The target is a hydrogenase maturation protease from Clostridia.

Target sequence (residues cited without a prefix): MEVLMIYNDLIDDIKSADYVLFGLGKEIYSSDDTEIYDNLKKLFASMEHVNYFIVSTDKAGTIRNCGLNERRIVCPVNENNAEEEEKQWDFYNKWLSSSLAKKLVIVELGEDFSNPNVIRWPFERIVMINQKAKMYRVHSTFYQIPKEIGDRACAFEMNGAQFIKELVKCC

Starting antibody Fv, with heavy (H:) and light (L:) chains each numbered sequentially: VH: QVQLVQSGAEVKKPGSSVKVSCKASGYTFTEYFMHWVRQAPGQGLEWIGVIYPNQGGTAYNQKFKGRATITADKSTSTAYMELSSLRSEDTAVYYCARGSLLDLAGFFGLDVWGQGTLVTVSS VL: QIQLTQSPSSLSASVGDRVTITCSASSSLLYIYWYQQKPGKAPKAWIYKTSKLESGVPSRFSGSGSGTDYTLTISSLQPEDFATYYCQQDYSLESTFGGGTKVEIK

Predicted complex (target, then binder):
């Protein structure tokens, strides 16, 4: 019962936020869970009225083929269709800039340090710069929060794909 | 015209602090980031940190965390950089430079630079 | 922290020569920026988003590259191009600069 409070707190934060930023790392796109993309569909279907954006570090860009709203996805390292990802990256930056001085909830799922300049480091910097930002960081190993943002960030020692599976049960 | 005018040169003793100012004009101060960059004599450029003047949120190069403090005064459109516990290695020209607010995640060109402030640390 | 390595650190070339400066990153980037600095002056923004020229930059300048490897090229070197050129990245909102390349006219 108390474990469900953590997922409900995240859901409440998402519903009350002006902007919601998802970062999807290797624990998501390299998951052995054959249902990961179905769970992502369920999650984002529950967020139809949420102003969200999704950043993925998947070089294959597989998330674009799973029935999500592609206009709210950017895969800046996607080797397939780099020109369109560049245009989408520009849109993402404008969307993110609009979140300044507004309530921003960041949900970082399964990102490591293999390509840290896309999600890992920029998301920490966003929390440092936007004083209304709050971050949820989920990773089986690399869940640690820098001290500078510790009062506005929550850590979960958990596999990101498993976290999504549990989160969907609370939607 | 967009312009960044910095305070004058300073000579400081080791262990002291310096505070450099950067007055912005010709644009809306709270609509752009303000960065600080330094350049030691005969050396390259070194980024110190950035401030979002609207809210005062900052981010720093890890090398300077604990020693550098960047602030902004919206009423005077002026940014400040204070560096404490000065050493001779801190002798450099310190620049303020404006960055776009519209691009948070990695497109920031520093499009307008101040004239630079020489800070000399010697006994 | 992403490290940028510029090569060469300096070069001498004649007016009319093609000059190429390289910038190599320790991690893959999407874009980099270039700055021109003349002695005793503040740096000037020169090329943004890898290949786009700032206003007033002569068309003899070009930028290219992707991933970890980027270049600045001057197709026909002119006397006013004597300067030091710096590359920059800021993807992590923690900006870093390359060590600079000093271009000297013979």
């Amino acid at each position: 019962m108390e474990v469900l409070m953590i997922y409900n707190d995240l859901i409440d934060d998402i519903k009350s936020a002006d902007y919601v930023l998802f970062g999807l790392g290797k624990e998501i796109y390299s998951s052995d869970d054959t249902e990961i993309y179905d769970n992502l569909k369920k999650l984002f279907a529950s967020m139809e009225h949420v102003n969200y954006f999704i950043v993925s570090t998947d070089k294959a860009g597989t998330i674009r083929n799973c029935g999500l709203n592609e206009r709210r996805i950017v895969c800046p390292v996607n080797e397939n269709n780099a020109e369109e990802e560049e245009k989408q990256w520009d849109f993402y930056n404008k969307w993110l800039s609009s979140s300044l001085a507004k309530k921003l909830v960041i949900v970082e799922l399964g990102e490591d340090f293999s390509n840290p300049n896309v999600i890992r480091w920029p998301f920490e910097r966003i929390v440092m710069i936007n004083q209304k930002a709050k971050m949820y960081r989920v990773h089986s190993t690399f869940y640690q929060i820098p001290k500078e943002i510790g009062d506005r960030a929550c850590a979960f020692e958990m596999n990101g794909a498993q976290f999504i599976k549990e989160l969907v049960k609370c939607c | 015209q967009v312009q960044l005018v910095q305070s004058g040169a300073e000579v400081k003793k080791p262990g002291s602090s310096v505070k450099v100012s950067c007055k912005a004009s010709g644009y809306t101060f709270t609509e752009y980031f303000m960065h600080w960059v330094r350049q030691a004599p005969g050396q390259g450029l070194e980024w110190i940190g950035v401030i979002y003047p609207n809210q005062g949120g900052t981010a720093y190069n890890q090398k300077f965390k604990g020693r550098a403090t960047i602030t902004a005064d919206k009423s005077t459109s002026t940014a400040y950089m204070e560096l404490s516990s000065l050493r001779s290695e801190d002798t450099a020209v310190y620049y303020c430079a404006r960055g776009s607010l519209l691009d948070l995640a990695g497109f920031f060109g520093l499009d307008v630079w101040g004239q630079g402030t020489l800070v000399t640390v010697s006994s | 922290q992403i490290q940028l390595t510029q090569s060469p650190s300096s070069l001498s070339a004649s007016v009319g020569d093609r000059v190429t400066i390289t910038c190599s990153a320790s991690s893959s980037l999407l874009y980099i920026y270039w700055y021109q600095q003349k002695p005793g002056k503040a740096p000037k923004a020169w090329i943004y988003k890898t290949s786009k020229l700032e206003s007033g930059v002569p068309s003899r300048f070009s930028g290219s590259g992707s991933g970890t490897d980027y270049t600045l090229t001057i197709s026909s070197l002119q006397p006013e191009d004597f300067a030091t050129y710096y590359c920059q990245q800021d993807y992590s909102l923690e900006s870093t600069f390359g060590g600079g390349t000093k271009v000297e006219i013979k």

All structures and binding outcomes here are computed predictions, not measurements.

## Trial 1: L:S92G

With L:S92G in CDR-L3, the design is predicted to bind better than the starting antibody. The serine rests against P122, whereas the glycine makes a backbone hydrogen bond to R125. R125 also switches its salt bridge from L:E94 to L:D90, and L:L93 gains contact with W121 and M128. Glycine's flexibility may let the loop settle differently around the arginine. This design becomes the current lead.

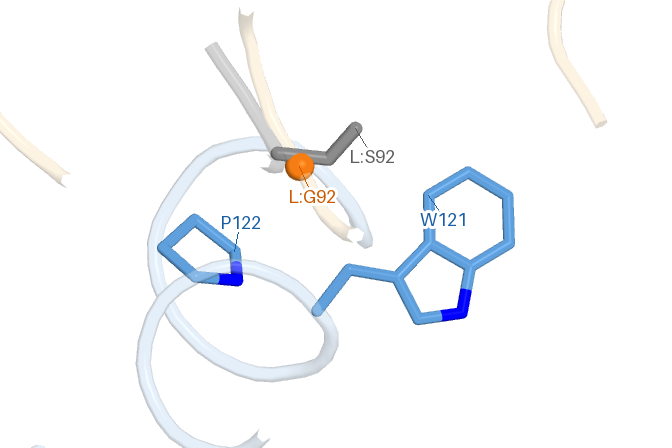
L:S92G beside target W121 and P122, with the old side chain in gray, the new one in orange and target residues in blue. Each close-up shows one of several predicted models, with close polar atoms joined by dashes; the text follows the consensus of the predictions, so the two can differ.

## Trial 2: L:S28E and L:G92S

Combining L:S28E in CDR-L1 with the reversion L:G92S gives a design predicted to bind worse than the current lead. L:S28 makes a backbone hydrogen bond to N117, but the glutamate finds no stable partner. The restored serine keeps the backbone bond to R125, so that bond does not require glycine. The lost N117 bond or reduced loop flexibility could be responsible, and neither change is kept.

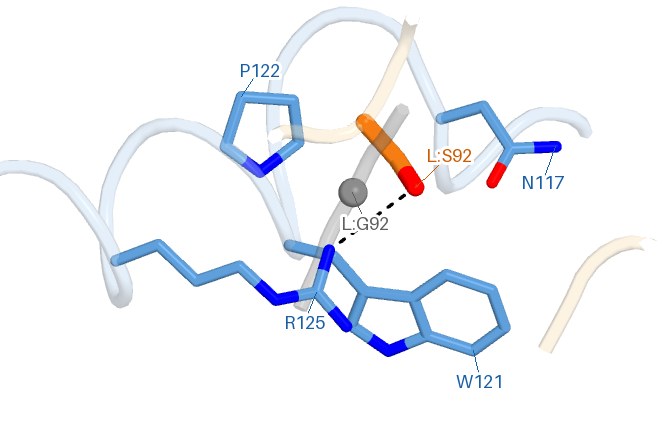
L:G92S with target N117, W121, P122 and R125.

## Trial 3: L:L30R and L:Y91D

A variant carrying L:L30R in CDR-L1 and L:Y91D in CDR-L3 is predicted to bind better. The arginine retains the leucine's contact with W89 but not with P76. The aspartate gives up the tyrosine's contact with W89, stays against N117 and adds a hydrogen bond to it. H:A105 also reaches Y92. A small hydrogen-bond acceptor plausibly suits the N117 amide, although the two contributions cannot be separated. Both changes are carried forward.

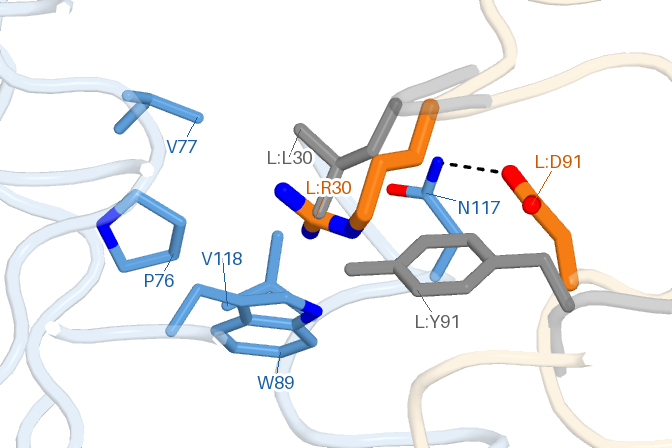
L:L30R and L:Y91D with target P76, V77, W89, N117 and V118.

## Trial 4: H:L101Y and L:D91A

When H:L101Y in CDR-H3 accompanies L:D91A, the antibody is predicted to bind worse. The tyrosine trades the leucine's nonpolar contact with L100 for a backbone hydrogen bond to S97. The alanine still touches N117 but no longer hydrogen-bonds to it. Either loss could account for the decline, and the current lead stands.

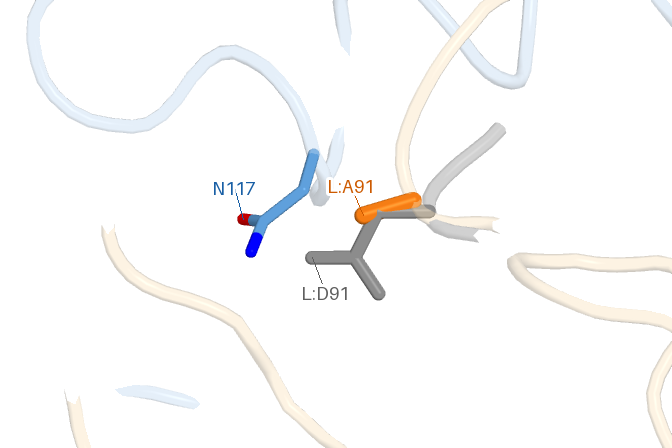
L:D91A next to target N117.

## Trial 5: H:Q55L

The CDR-H2 variant H:Q55L is predicted to bind better and becomes the current lead. Both side chains lie against A101 and Q131, but leucine cannot make the glutamine's hydrogen bond to the Q131 backbone. New backbone bonds appear from H:G57 to Q131 and from H:L104 to R125. Farther away, L:D91 moves from N117 to W121, and H:A105 leaves Y92. The gain may reflect a better nonpolar match to A101, the new backbone bonds, or both.

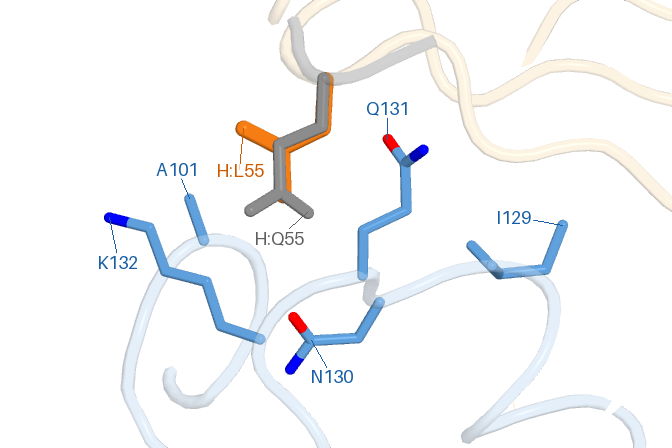
H:Q55L among target A101, I129, N130, Q131 and K132.

## Trial 6: L:L93K

L:L93K in CDR-L3 yields a design predicted to bind better. The leucine touches W121, R125 and M128 and makes a backbone bond to R125, while the lysine keeps only W121. Elsewhere, L:R30 gains a salt bridge with E86 and a hydrogen bond to the P76 backbone, and H:A105 returns to Y92. The backbone bonds from H:L104 to R125 and from L:S28 to N117 disappear.

Lysine can sit favorably against an aromatic ring, but its reduced contacts suggest that the benefit may come from the rearrangement around L:R30. The change is kept.

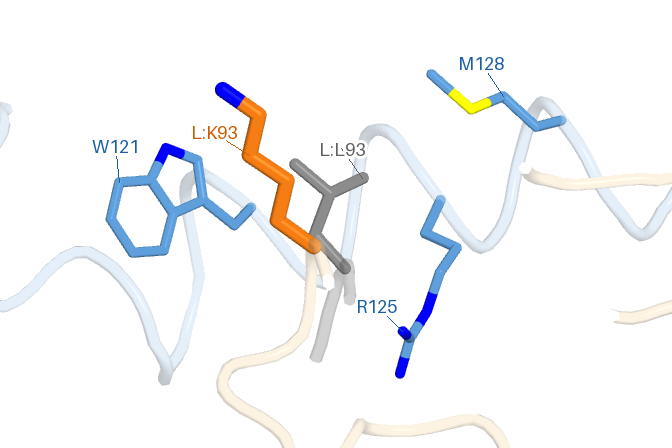
L:L93K with target W121, R125 and M128.

## Trial 7: H:T58M

H:T58M in CDR-H2 leaves predicted binding about the same. The threonine only grazes M128, and the longer methionine merely brushes M128 and I129. Neither appears to engage this nonpolar patch enough to matter, and the threonine stays.

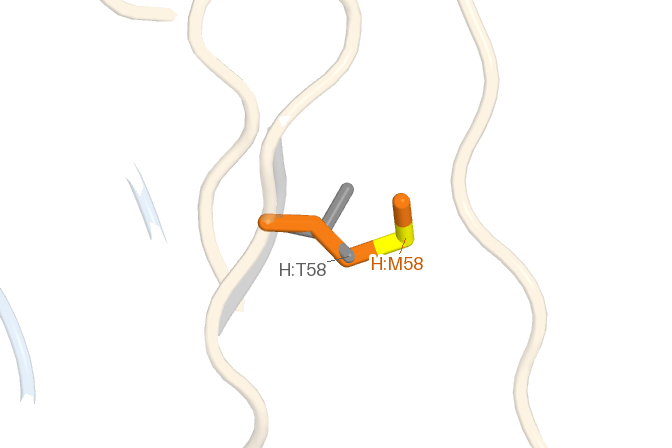
H:T58M, with no target residue near enough to be drawn.

## Trial 8: H:L102A

The CDR-H3 variant H:L102A is predicted to bind about as well as the current lead. The leucine lies against K94, whereas alanine makes only glancing contact with N93 and S97. The K94 contact therefore seems to contribute little. The change is not adopted.

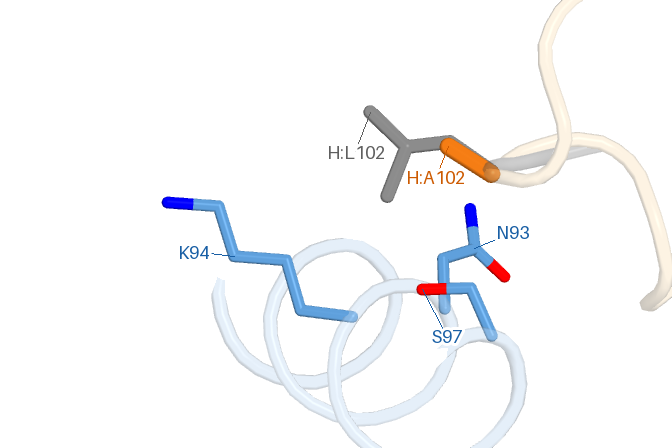
H:L102A near target N93, K94 and S97.

## Trial 9: H:Y52M

With H:Y52M in CDR-H2, the design is predicted to bind worse. Methionine touches L100 and I129 just as tyrosine does, but the backbone bond from H:G57 to Q131 is lost. A flat, rigid ring may fit these aliphatic residues and support the loop better than a flexible chain. The tyrosine is retained.

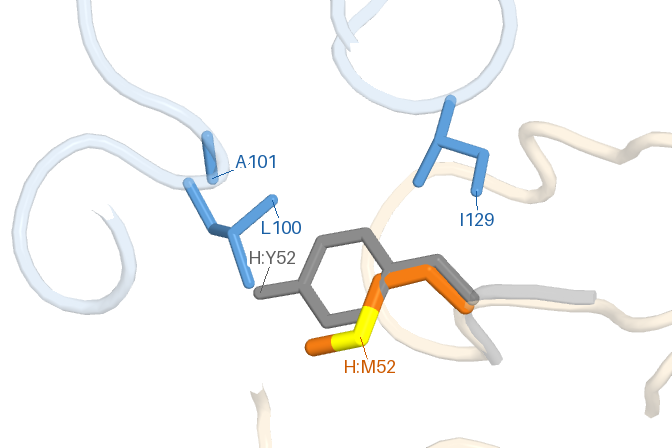
H:Y52M with target L100, A101 and I129.

## Trial 10: H:F107Y and L:Y31L

Together, H:F107Y in CDR-H3 and L:Y31L in CDR-L1 make no clear difference to predicted binding. H:Y107 keeps the phenylalanine's contact with W89 but loses N117. L:L31 has no persistent contact, giving up the tyrosine's packing and hydrogen bond with E86. These interactions may be dispensable, although the contacts do not explain why losing them costs so little. Neither change is carried forward.

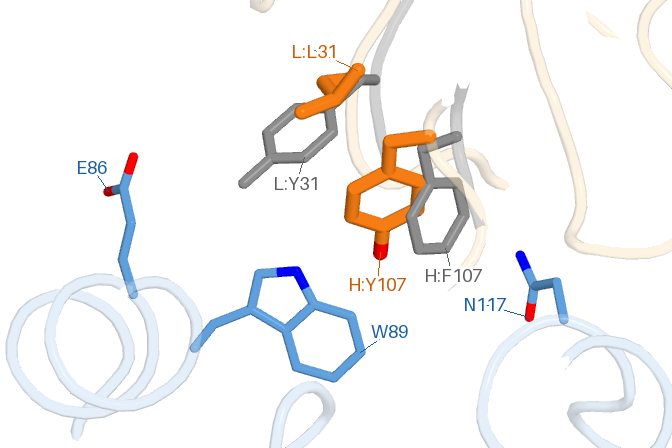
H:F107Y and L:Y31L with target E86, W89 and N117.

## Trial 11: H:Y52F

The H:Y52F variant is predicted to bind comparably to the current lead, which stays in place. Phenylalanine preserves the contacts with L100 and I129. Set beside the methionine result, this suggests that the aromatic ring matters here and the hydroxyl adds little.

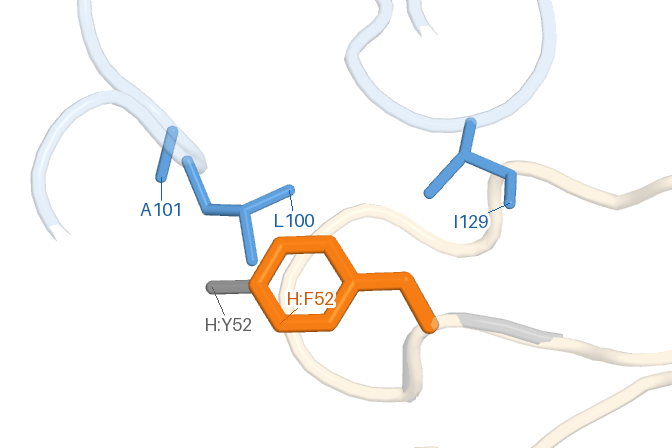
H:Y52F with target L100, A101 and I129.

## Trial 12: H:L102S

Predicted binding is essentially unchanged by H:L102S. Like alanine, serine loses K94 and only skims N93 and S97. Since small polar and nonpolar residues both serve as well as leucine, this position is probably peripheral. The leucine remains.

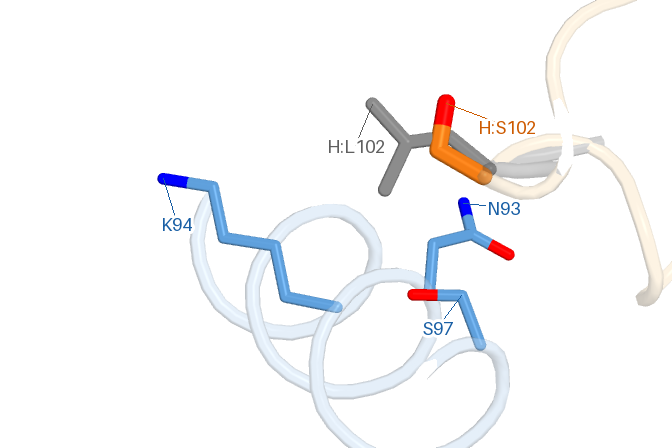
H:L102S near target N93, K94 and S97.

## Trial 13: H:L104V

A design with H:L104V in CDR-H3 is predicted to bind about equally well. Leucine spans L96, L100, I126 and I129. The shorter valine keeps L96 and L100 and adds S97, but reaches neither isoleucine. L:R30 also loses its bond to the P76 backbone. Partial coverage of this hydrophobic patch appears sufficient, but the change brings no advantage and is set aside.

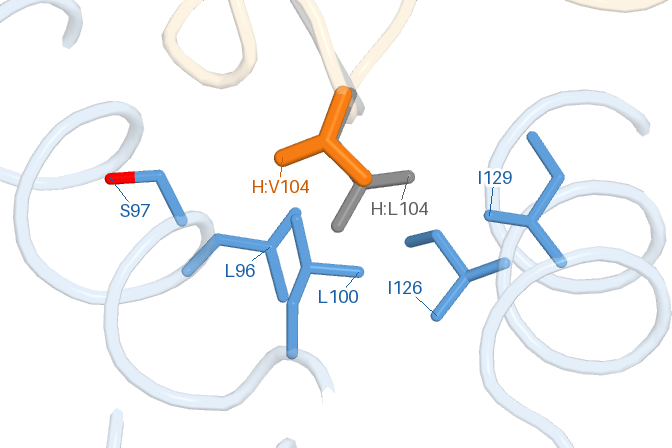
H:L104V among target L96, S97, L100, I126 and I129.

## Trial 14: H:G56P

After H:G56P in CDR-H2, predicted binding stays about level. Both residues have only marginal contact with Q131. H:L55 gains contact with N130, while H:G57 loses its backbone bond to Q131. These effects may offset each other, or the bond may not be essential. The current lead is unchanged.

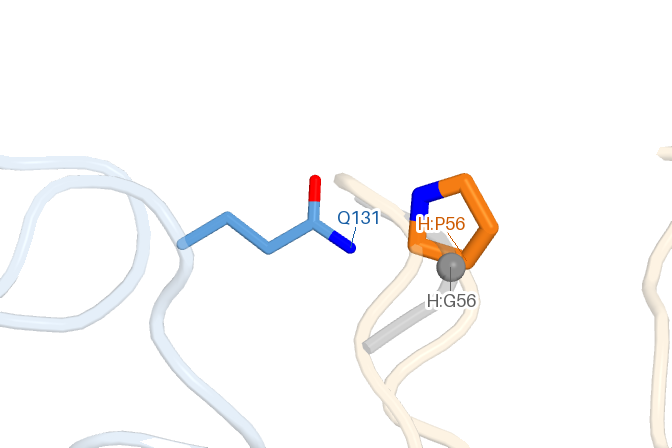
H:G56P beside target Q131.

## Trial 15: H:G57F

The CDR-H2 variant H:G57F is predicted to bind far worse. The glycine's backbone bond to Q131 gives way to phenylalanine contacts with M128 and I129. H:L55 gains I129, and H:L104 gains S97 and a backbone bond to N93. However, H:A59 leaves R125, and framework residue H:K65 loses both its packing and its salt bridge with E148.

The Q131 bond alone is unlikely to explain so large a drop, because H:G56P loses it without clear cost. More likely, the bulky ring displaces this stretch of the heavy chain, or the backbone needs a conformation that glycine adopts most easily. The change is discarded.

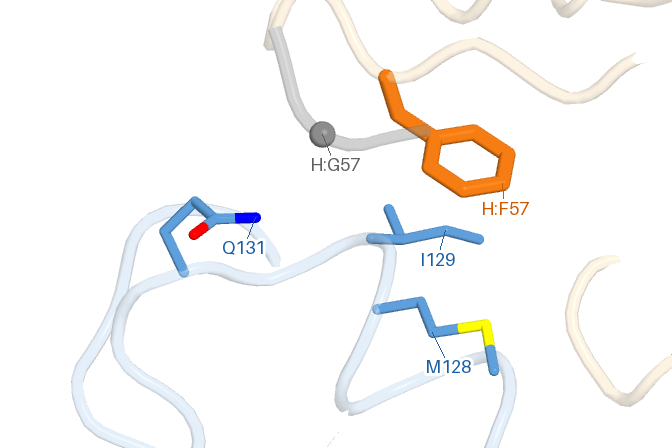
H:G57F with target M128, I129 and Q131.

## Trial 16: H:L101I

With H:L101I in CDR-H3, the antibody is predicted to bind much as before. Isoleucine maintains the leucine's contact with L100 and adds S97. Either aliphatic shape seems to fit, and the current lead keeps its leucine.

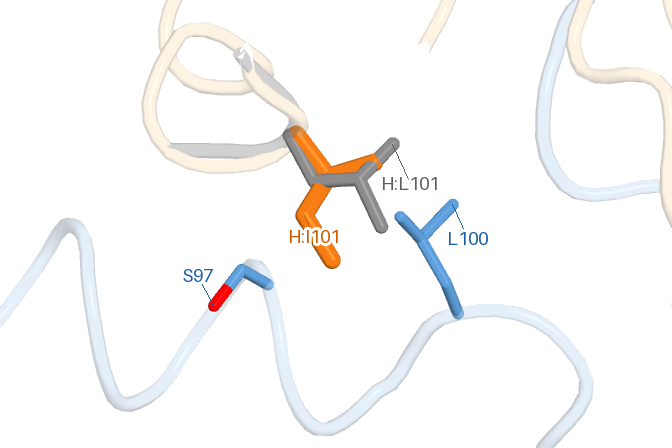
H:L101I beside target S97 and L100.

## Final design

The best design is the one from trial 6, carrying H:Q55L, L:L30R, L:Y91D, L:S92G and L:L93K. It is predicted to bind far better than the starting antibody, and its interface is modelled with confidence.

Final sequence: VH: QVQLVQSGAEVKKPGSSVKVSCKASGYTFTEYFMHWVRQAPGQGLEWIGVIYPNLGGTAYNQKFKGRATITADKSTSTAYMELSSLRSEDTAVYYCARGSLLDLAGFFGLDVWGQGTLVTVSS VL: QIQLTQSPSSLSASVGDRVTITCSASSSLRYIYWYQQKPGKAPKAWIYKTSKLESGVPSRFSGSGSGTDYTLTISSLQPEDFATYYCQQDDGKESTFGGGTKVEIK

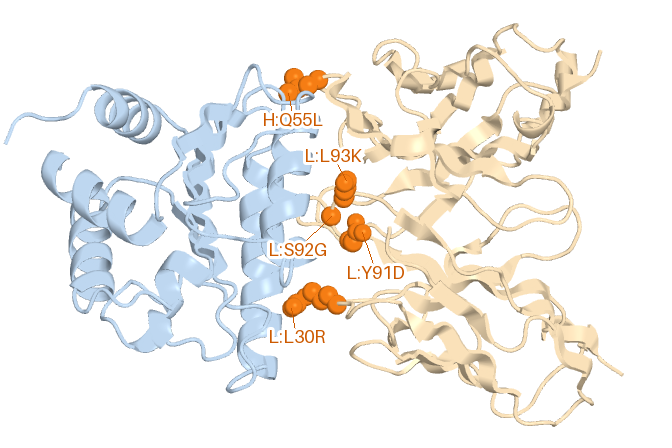
The final complex, with the target in pale blue, the binder in pale orange and side chains that differ from the start as orange spheres.

## What the predictions favor

The predictions favor nonpolar heavy-chain residues over the target surface formed by L96, L100, A101, I126 and I129. H:F33, H:Y52, H:L55, H:L101 and H:L104 cover it. An aromatic ring is preferred to methionine at H:52, and leucine to glutamine at H:55. Aliphatic residues suit H:101 and H:104, with some freedom of shape. Nearby, H:A105 and H:F107 meet W89.

The light chain supplies much of the polar chemistry. L:R30 pairs with E86, L:D90 and the L:G92 backbone hold R125, and L:D91 and L:K93 lie against W121. Glycine at L:92 and lysine at L:93 each improve predicted binding as single changes, whereas L:R30 and L:D91 are supported only as a pair. On the heavy chain, H:A59 and H:F108 also contact R125, and H:K65 provides a positive charge for E148, though none of these three is varied.

The main things to avoid are bulk at H:G57, even when it adds hydrophobic contact, and loss of the ring at H:52. The combinations L:S28E with L:G92S and H:L101Y with L:D91A are also disfavored. H:56, H:58 and H:102 tolerate the changes tried but offer no predicted gain.